Single and combined edits to a nanobody against a RelE/ParE family toxin

Target, a type II toxin-antitoxin system RelE/ParE family toxin: MNQITFTRRALRDIKKLSLESQHRTELTIDALFDDVRAGDSLHGKWEGYWKLRAGDYRIIYLIKDESHVEIQYVRHRRKAYQRR

Starting binder, a 117-residue nanobody: QVQLVESGGGLVQPGGSLRLSCAASRSIDDGSQVGWYRQAPGKERESVASHLALGFTKYADSVKGRFTISRDNAKNTVYLQMNSLKPEDTAVYYCTTFDSETNRNSWGQGTQVTVSS

Computed backbone of the complex, before any changes:
């Protein structure tokens, strides 16, 4: 299984979600245990970042190496790309 | 760096139970993954169970429903409850965590689990 770590920002973001959305996030992140590239790569000013889709939310992550991903933040799809 | 010490391994008959413990020398970051791996003779080390932030868990298919990982942050301890043990579970079991100070996993020394009649 790949290593999955969370930034303090990601922890705060997930804690704010409903329990249903937290569970959906857990199920969505599960794919990263087997494949660091399970999400979609981002482009332009977000080059190097990746995303997974969990309902109305986007899970933004970095691939730290071939066996490690770090969850950066979780945001509503309308706001996911407004910050650097 | 965090140091990890496993205990609770031993010899047990098929269908038996064991509880492994993993004591950490200091608190483990809430954002860090903790887990149990095992290695049988002549095989590659494999992940058995993982405990992520916020109580998220993942199990290998071969142990699902039989093994339970848990984490007591107040005691800096990770547990693996192993039930309905099978001969195929025979291995050295390793505790691991991501150590943010070294940006690498720390590993325990391992504890032997032997399931044999």
């Amino acid at each position: 299984m790949n290593q999955i770590t969370f930034t303090r920002r990601a922890l705060r973001d997930i804690k704010k979600l409903s329990l249903e959305s937290q569970h959906r996030t857990e199920l969505t992140i599960d794919a990263l245990f087997d494949d660091v590239r399970a999400g979609d790569s981002l482009h332009g000013k977000w080059e190097g970042y990746w995303k997974l889709r969990a309902g109305d939310y986007r899970i933004i992550y970095l691939i730290k190496d071939e066996s490690h991903v770090e969850i950066q933040y979780v945001r509503h799809r309308r706001k996911a790309y407004q910050r650097r | 760096q965090v140091q990890l010490v496993e205990s609770g391994g031993g010899l047990v008959q098929p269908g038996g139970s064991l509880r492994l413990s993993c004591a950490a020398s200091r608190s483990i970051d809430d954002g860090s993954q903790v887990g149990w791996y095992r290695q049988a003779p002549g095989k590659e080390r494999e992940s058995v169970a993982s405990h992520l932030a916020l109580g998220f868990t993942k199990y290998a298919d071969s142990v699902k429903g039989r093994f339970t990982i848990s984490r007591d942050n107040a005691k800096n301890t990770v547990y693996l409850q192993m039930n309905s043990l099978k001969p195929e579970d025979t291995a050295v079991y390793y505790c691991t965590t991501f150590d943010s100070e070294t940006n690498r996993n720390s590993w325990g020394q391992g504890t032997q689990v032997t399931v044999s009649s």

The site spans the target's N-terminal residues, Met1 to Thr7, helical surfaces from Arg8 to Phe33, and strand residues Lys64, His68 and Glu70. Numbering is sequential along each chain and follows no antibody scheme. All structures and outcomes here are computed predictions, not assay measurements. Each candidate is built on, and compared with, the best design so far.

The first candidate has glutamate in place of binder Asp30, asparagine in place of Ser32 and tyrosine in place of Phe98. In CDR1, Asp30 grazes target Leu11 and Ser32 grazes target Thr5; in CDR3, Phe98 rests on target Gln3, Thr5 and His68. The candidate is likely a better binder than the starting design, and all three edits are kept. Glu30 packs against Leu11 and forms a salt bridge with target Lys15, Asn32 still grazes Thr5, and Tyr98 retains Thr5 and His68. Glutamate's longer reach may help, but no edit is isolated.

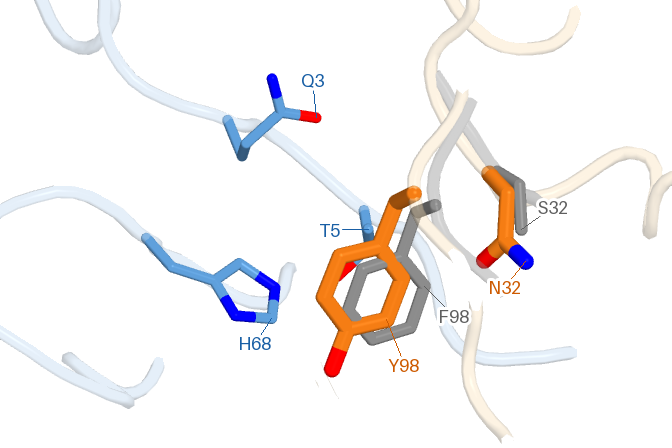
Phe98 to tyrosine and Ser32 to asparagine with target Gln3, Thr5 and His68; old side chains are gray, new ones orange and target residues blue. In every panel, a dashed line is a polar contact in that particular model; the text follows the consensus of the predictions, so the two can differ.

Next comes glycine in place of Ala53, a CDR2 residue lying against target Phe6. The variant seems, by prediction, to bind about as strongly as the best design so far, and alanine stays. Gly53 only brushes Phe6, suggesting that the methyl group contributes little.

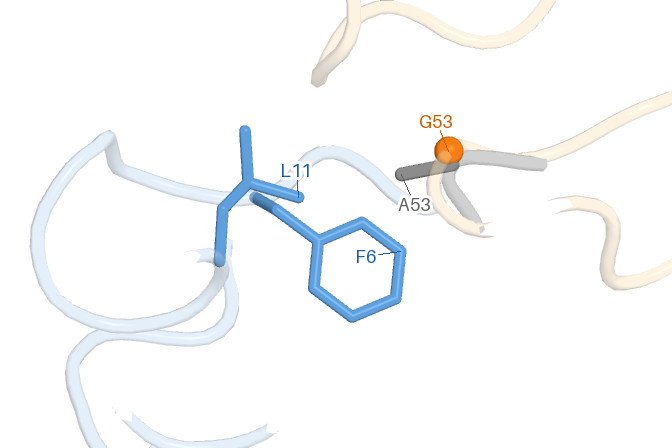
Ala53 to glycine, with target Phe6 and Leu11.

Another candidate has proline in place of Gly31, whose CDR1 backbone hydrogen-bonds to that of target Phe6. All told, it is predicted to bind more weakly and is dropped. Pro31 contacts target Leu11 but lacks the backbone bond. Binder Ser50 also loses its packing on target Phe33, and binder Thr57 its hydrogen bond to target Glu26. The rigid ring may constrain the loop unfavorably.

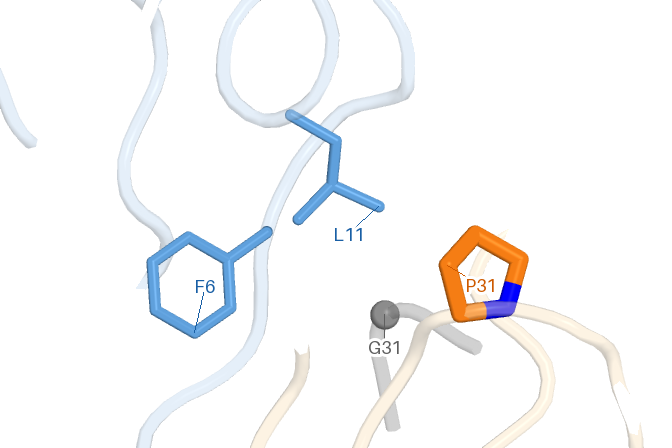
Gly31 to proline, with target Phe6 and Leu11.

Threonine in place of Gln33 (CDR1) is paired with glutamine in place of Asn105 (CDR3). Gln33 lies against target Gln3 and hydrogen-bonds to the target Ile4 backbone, while Asn105 hydrogen-bonds to Gln3. The variant shows better predicted binding, and both edits are carried forward. The new residues preserve both bonds. Elsewhere, binder Ala53 gains target Leu11, binder Phe56 gains target Ile29, and binder Ser100 bonds to the target Phe6 backbone, while Glu30 loses its contacts and Gly31 its backbone bond. The binder may settle differently, though neither edit can be credited alone.

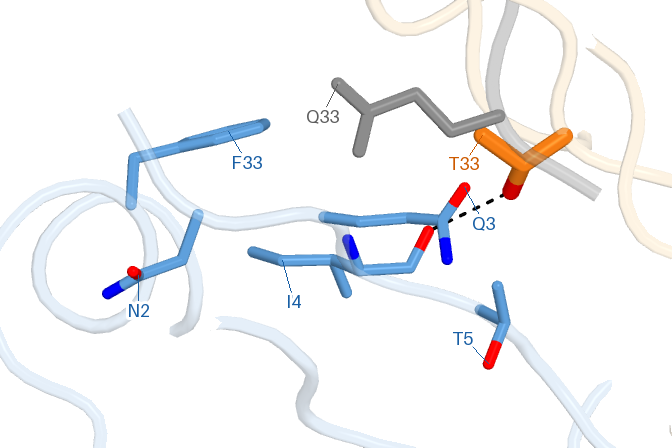
Gln33 to threonine, with target Asn2, Gln3, Ile4, Thr5 and Phe33.

Glutamine is then tried in place of Glu101, a CDR3 residue that packs and forms a salt bridge with target Arg8. With this edit, binding is likely to be far poorer, so it is discarded. Gln101 makes no stable contact, and the preceding candidate's gains and losses elsewhere reverse. Since the two side chains are similar in size, the missing charge is the probable cause.

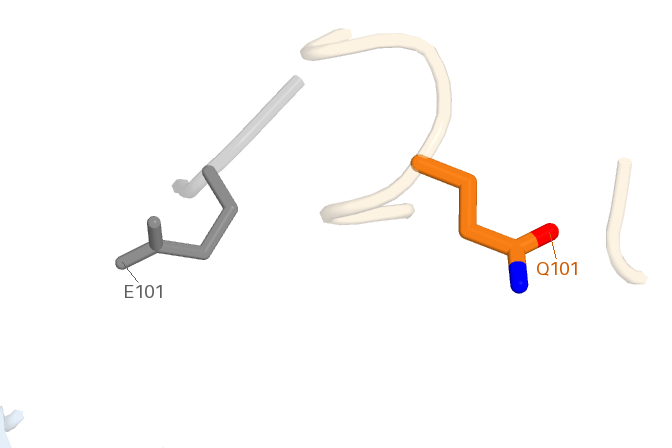
Glu101 to glutamine, with the old binder laid onto the new pose and no target residue near enough to draw.

Consider aspartate in place of the same Glu101, the partner of target Arg8. It tends to improve predicted binding and is adopted. Asp101 keeps both the packing and the salt bridge. The contacts do not explain the gain, although a shorter acid may hold the pairing with less flexibility.

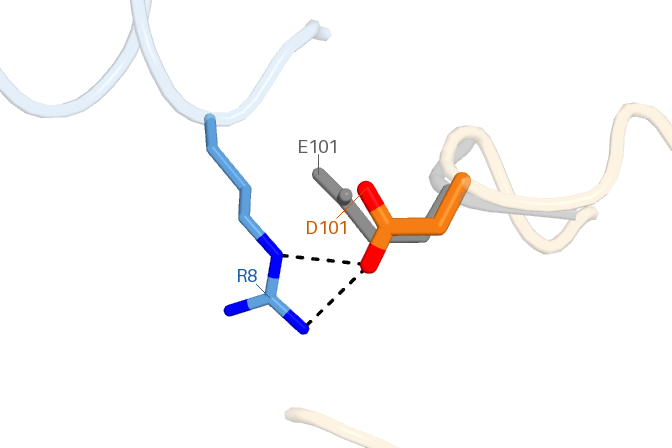
Glu101 to aspartate, with target Arg8.

Two CDR2 edits follow, asparagine in place of Ser50 and lysine in place of Tyr59. Both old residues skim target Met1, and Ser50 also skims target Phe33. The candidate is likely a much poorer binder than the best design so far and is set aside. Both new residues still skim Met1, and such small contact changes leave the drop unexplained.

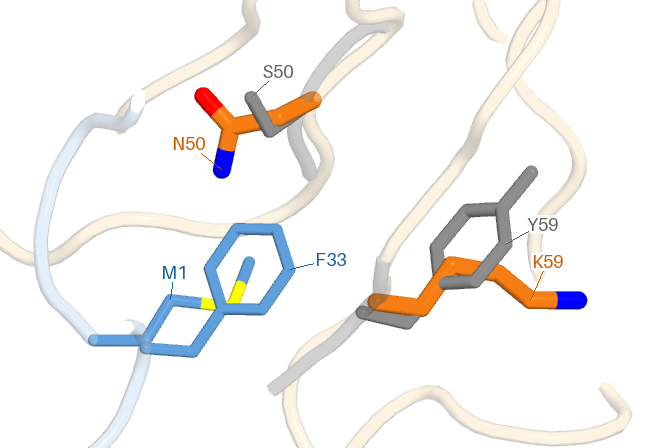
Ser50 to asparagine and Tyr59 to lysine, with target Met1 and Phe33.

The next edit is proline in place of Lys58, which extends from CDR2 over target Met1 and Phe33 and forms a salt bridge with target Asp30. The variant appears to bind less strongly in the model, so lysine stays. Pro58 retains the packing but not the bridge, and binder Phe56 loses target Ile29. Lost charge and a stiffer backbone may both matter.

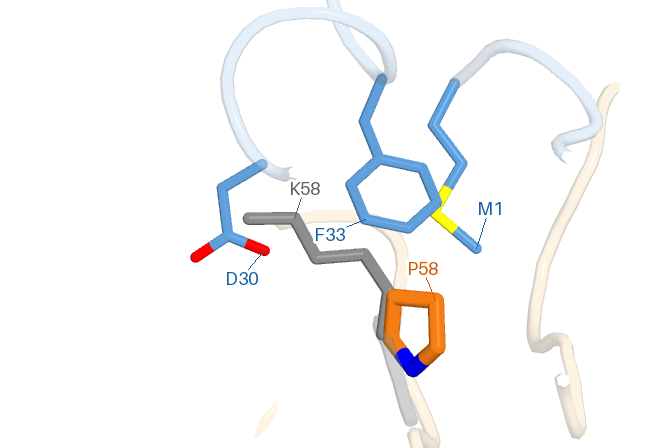
Lys58 to proline, with target Met1, Asp30 and Phe33.

Leucine in place of Phe56 (CDR2) comes with aspartate in place of Ser100 (CDR3). Phe56 covers target Phe6, Glu26 and Ile29, and Ser100 hydrogen-bonds to the target's Phe6 backbone and Glu70. Altogether, the variant is predicted to bind far more weakly and is not kept. Leu56 only grazes Glu26, Asp100 sits against target Thr7 and close to Glu70, and binder Leu54 loses target Leu11. Reduced packing and repulsion between the acids are both plausible causes.

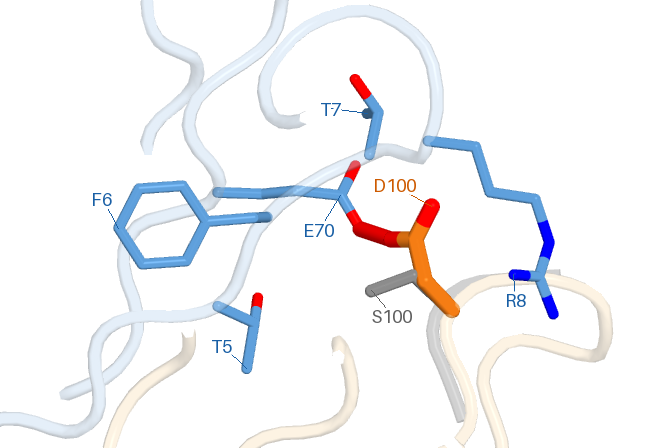
Ser100 to aspartate, with target Thr5, Phe6, Thr7, Arg8 and Glu70.

Tyrosine is tried in place of Gly31, which now lies only lightly against target Phe6 and Leu11. The variant shows poorer predicted binding and is dropped. Tyr31 packs against target Arg8 and Leu11, but the large ring may fit awkwardly despite these added contacts.

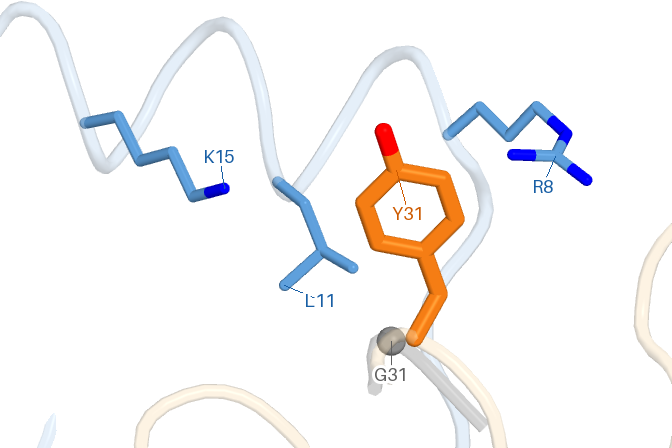
Gly31 to tyrosine, with target Arg8, Leu11 and Lys15.

Arginine in place of Leu54 is combined with serine in place of Tyr98. Leu54, in CDR2, nestles against target Leu11, Ile14 and Lys15, and Tyr98 against target Thr5 and His68. If these edits are made, binding is likely to be far poorer, and neither is retained. The binder cannot be placed reliably on the target. A positive charge on a hydrophobic patch beside Lys15 could be responsible, as could removal of the aromatic ring.

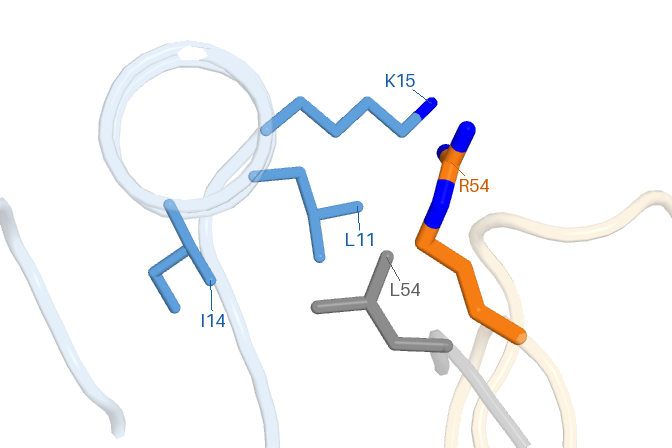
Leu54 to arginine, laid onto the earlier design's pose, with target Leu11, Ile14 and Lys15.

Consider asparagine in place of Asp29 (CDR1), leucine in place of Tyr98 and alanine in place of Asp101. Both aspartates form salt bridges with target Arg8, and Tyr98 rests on target Thr5 and His68. The combination greatly worsens predicted binding and is discarded. Asn29 has no lasting contact and Ala101 only brushes target Glu70, while Leu98 packs against target Gln3, Thr5 and His68. Binder Glu30 and Gly31 regain their earlier contacts, but binder Ala53 loses target Leu11 and binder Asn103 its bond to target Lys64. Losing both Arg8 bridges is a likely cause, consistent with the result for Gln101.

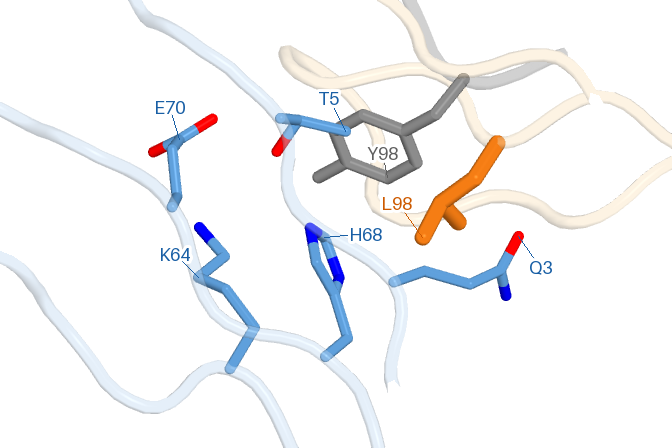
Tyr98 to leucine, with target Gln3, Thr5, Lys64, His68 and Glu70.

Isoleucine is then put in place of Tyr59, which skims target Met1. This candidate is likely on par with the best design so far, and tyrosine stays. Ile59 makes the same marginal contact, so the ring seems dispensable.

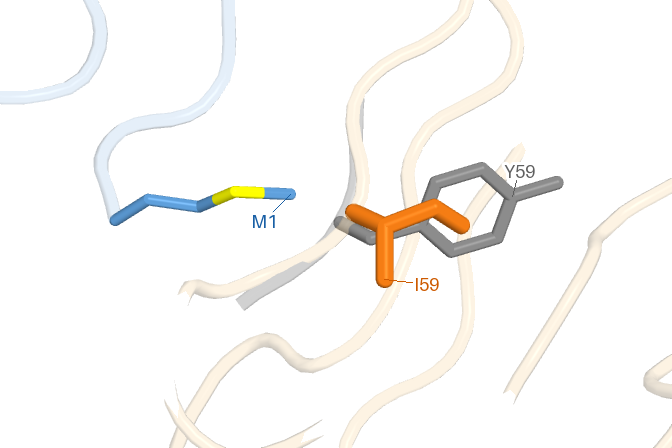
Tyr59 to isoleucine, with target Met1.

Another candidate has phenylalanine in place of both Leu52 and Ser100. Leu52, in CDR2, sits among target Ile4, Phe6 and Phe33, and Ser100 bonds to the target's Phe6 backbone and Glu70. It seems from the prediction to bind far less strongly and is set aside. No dependable binding arrangement emerges. Either ring might crowd the interface, and Phe100 also lacks serine's hydroxyl.

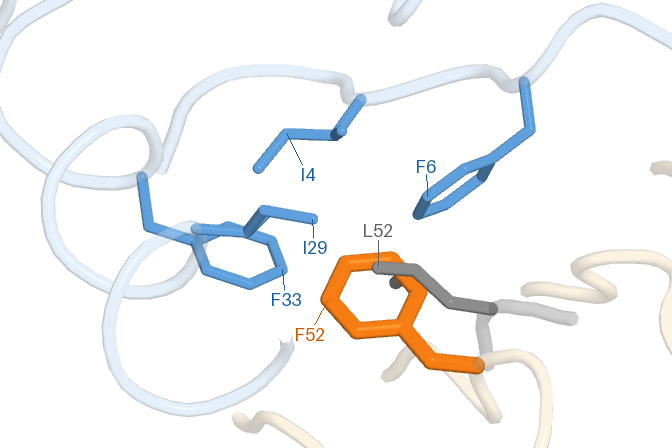
Leu52 to phenylalanine, with target Ile4, Phe6, Ile29 and Phe33.

Valine is tried in place of Gly31, with its light contacts to target Phe6 and Leu11. All told, the variant is predicted to bind more strongly, and the edit is kept. Val31 packs against target Phe6, Arg8 and Leu11. Binder Glu30 recovers Leu11 and its bridge to target Lys15, although binder Ala53 loses Leu11 and binder Asn103 its bond to target Lys64. Valine probably fills the space without tyrosine's bulk or proline's backbone constraint.

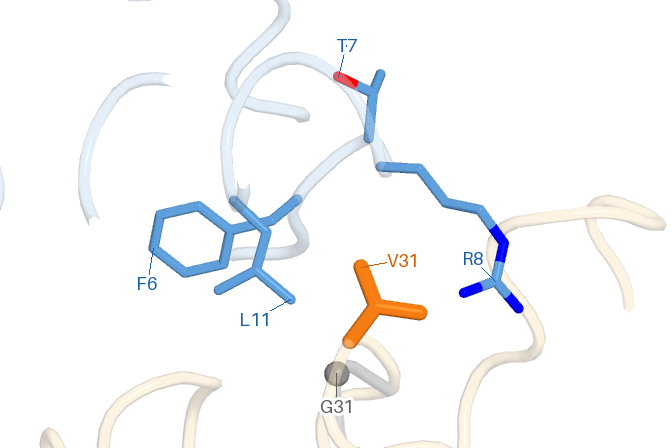
Gly31 to valine, with target Phe6, Thr7, Arg8 and Leu11.

Next is tyrosine in place of binder Thr33, which hydrogen-bonds to the target Ile4 backbone. The variant shows poorer predicted binding, so threonine stays. Tyr33 lies against target Gln3 and Thr5, and binder Asn103 regains target Lys64. These contacts apparently do not make up for the lost backbone bond, which both glutamine and threonine provide.

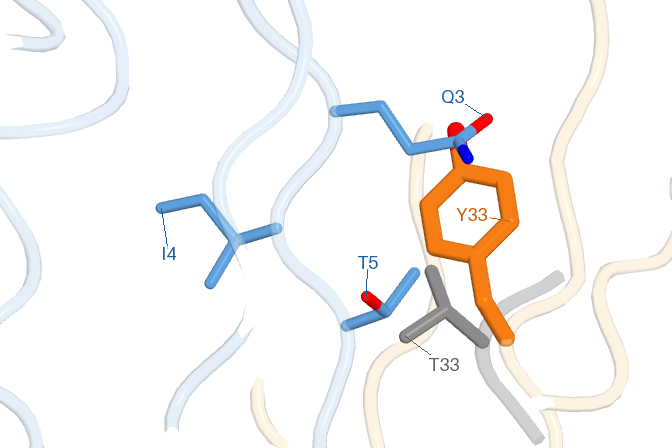
Thr33 to tyrosine, with target Gln3, Ile4 and Thr5.

Tyrosine in place of Phe56 is combined with asparagine in place of both Ser100 and Asp101. Phe56 covers target Phe6, Glu26 and Ile29, Ser100 bonds to the Phe6 backbone, and Asp101 pairs with target Arg8. With these edits, binding is likely to be poorer, and none is kept. Tyr56 lies against target Glu26, Asp30 and Phe33 and hydrogen-bonds to that aspartate. Asn100 only grazes target Phe6 and Leu11, and Asn101 makes a hydrogen bond to Arg8. Binder Ala53, Leu54 and Lys58 gain packing, but binder Asp29 and Glu30 lose their salt bridges. Weaker charge pairing may outweigh the gains, though the edits cannot be separated.

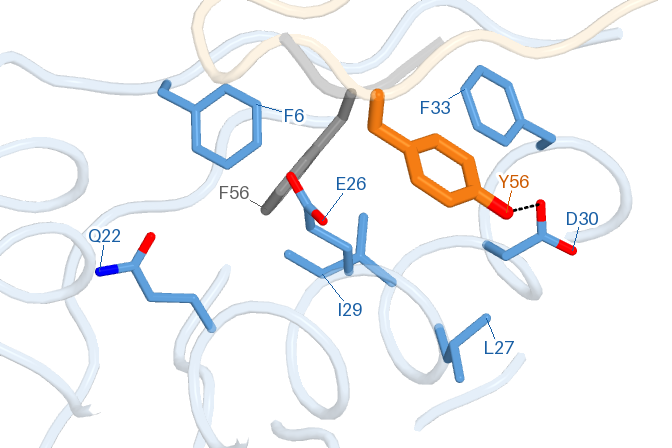
Phe56 to tyrosine, with target Phe6, Gln22, Glu26, Leu27, Ile29, Asp30 and Phe33.

The best design overall carries Glu30, Val31, Asn32, Thr33, Tyr98, Asp101 and Gln105. It is predicted to bind far better than the starting design, with a confidently modelled interface.

Final binder: QVQLVESGGGLVQPGGSLRLSCAASRSIDEVNTVGWYRQAPGKERESVASHLALGFTKYADSVKGRFTISRDNAKNTVYLQMNSLKPEDTAVYYCTTYDSDTNRQSWGQGTQVTVSS

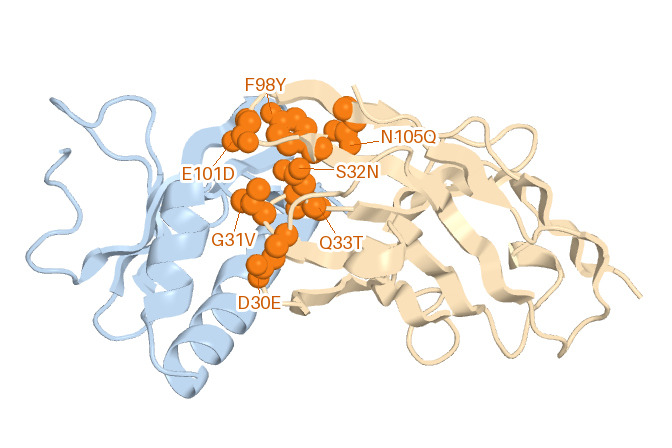
The final complex, with the target pale blue, the binder pale orange and side chains that differ from the start as orange spheres.

For this target, the predictions favor hydrophobic packing flanked by complementary charges. Binder Leu52, Leu54 and Phe56 cover the patch formed by target Ile4, Phe6, Leu11, Ile14, Ile29 and Phe33, joined by a compact valine at binder position 31, while binder Tyr98 covers target Thr5 and His68. Target Arg8 calls for an acid at binder position 101, preferably aspartate, and also pairs with binder Asp29. Binder Glu30 meets target Lys15, and binder Lys58 meets target Asp30. Small hydroxyl side chains at binder positions 33 and 100 bond to the target backbone, and binder Gln105 bonds to target Gln3. Binder positions 53 and 59 tolerate glycine and isoleucine, respectively.

The predictions disfavor neutralizing binder position 101, proline at 31 or 58, and tyrosine at 31 or 33. Evidence from combined edits alone also cautions against phenylalanine at 52, arginine at 54, leucine at 56, serine at 98, an acid or large ring at 100, and asparagine at 50 together with lysine at 59.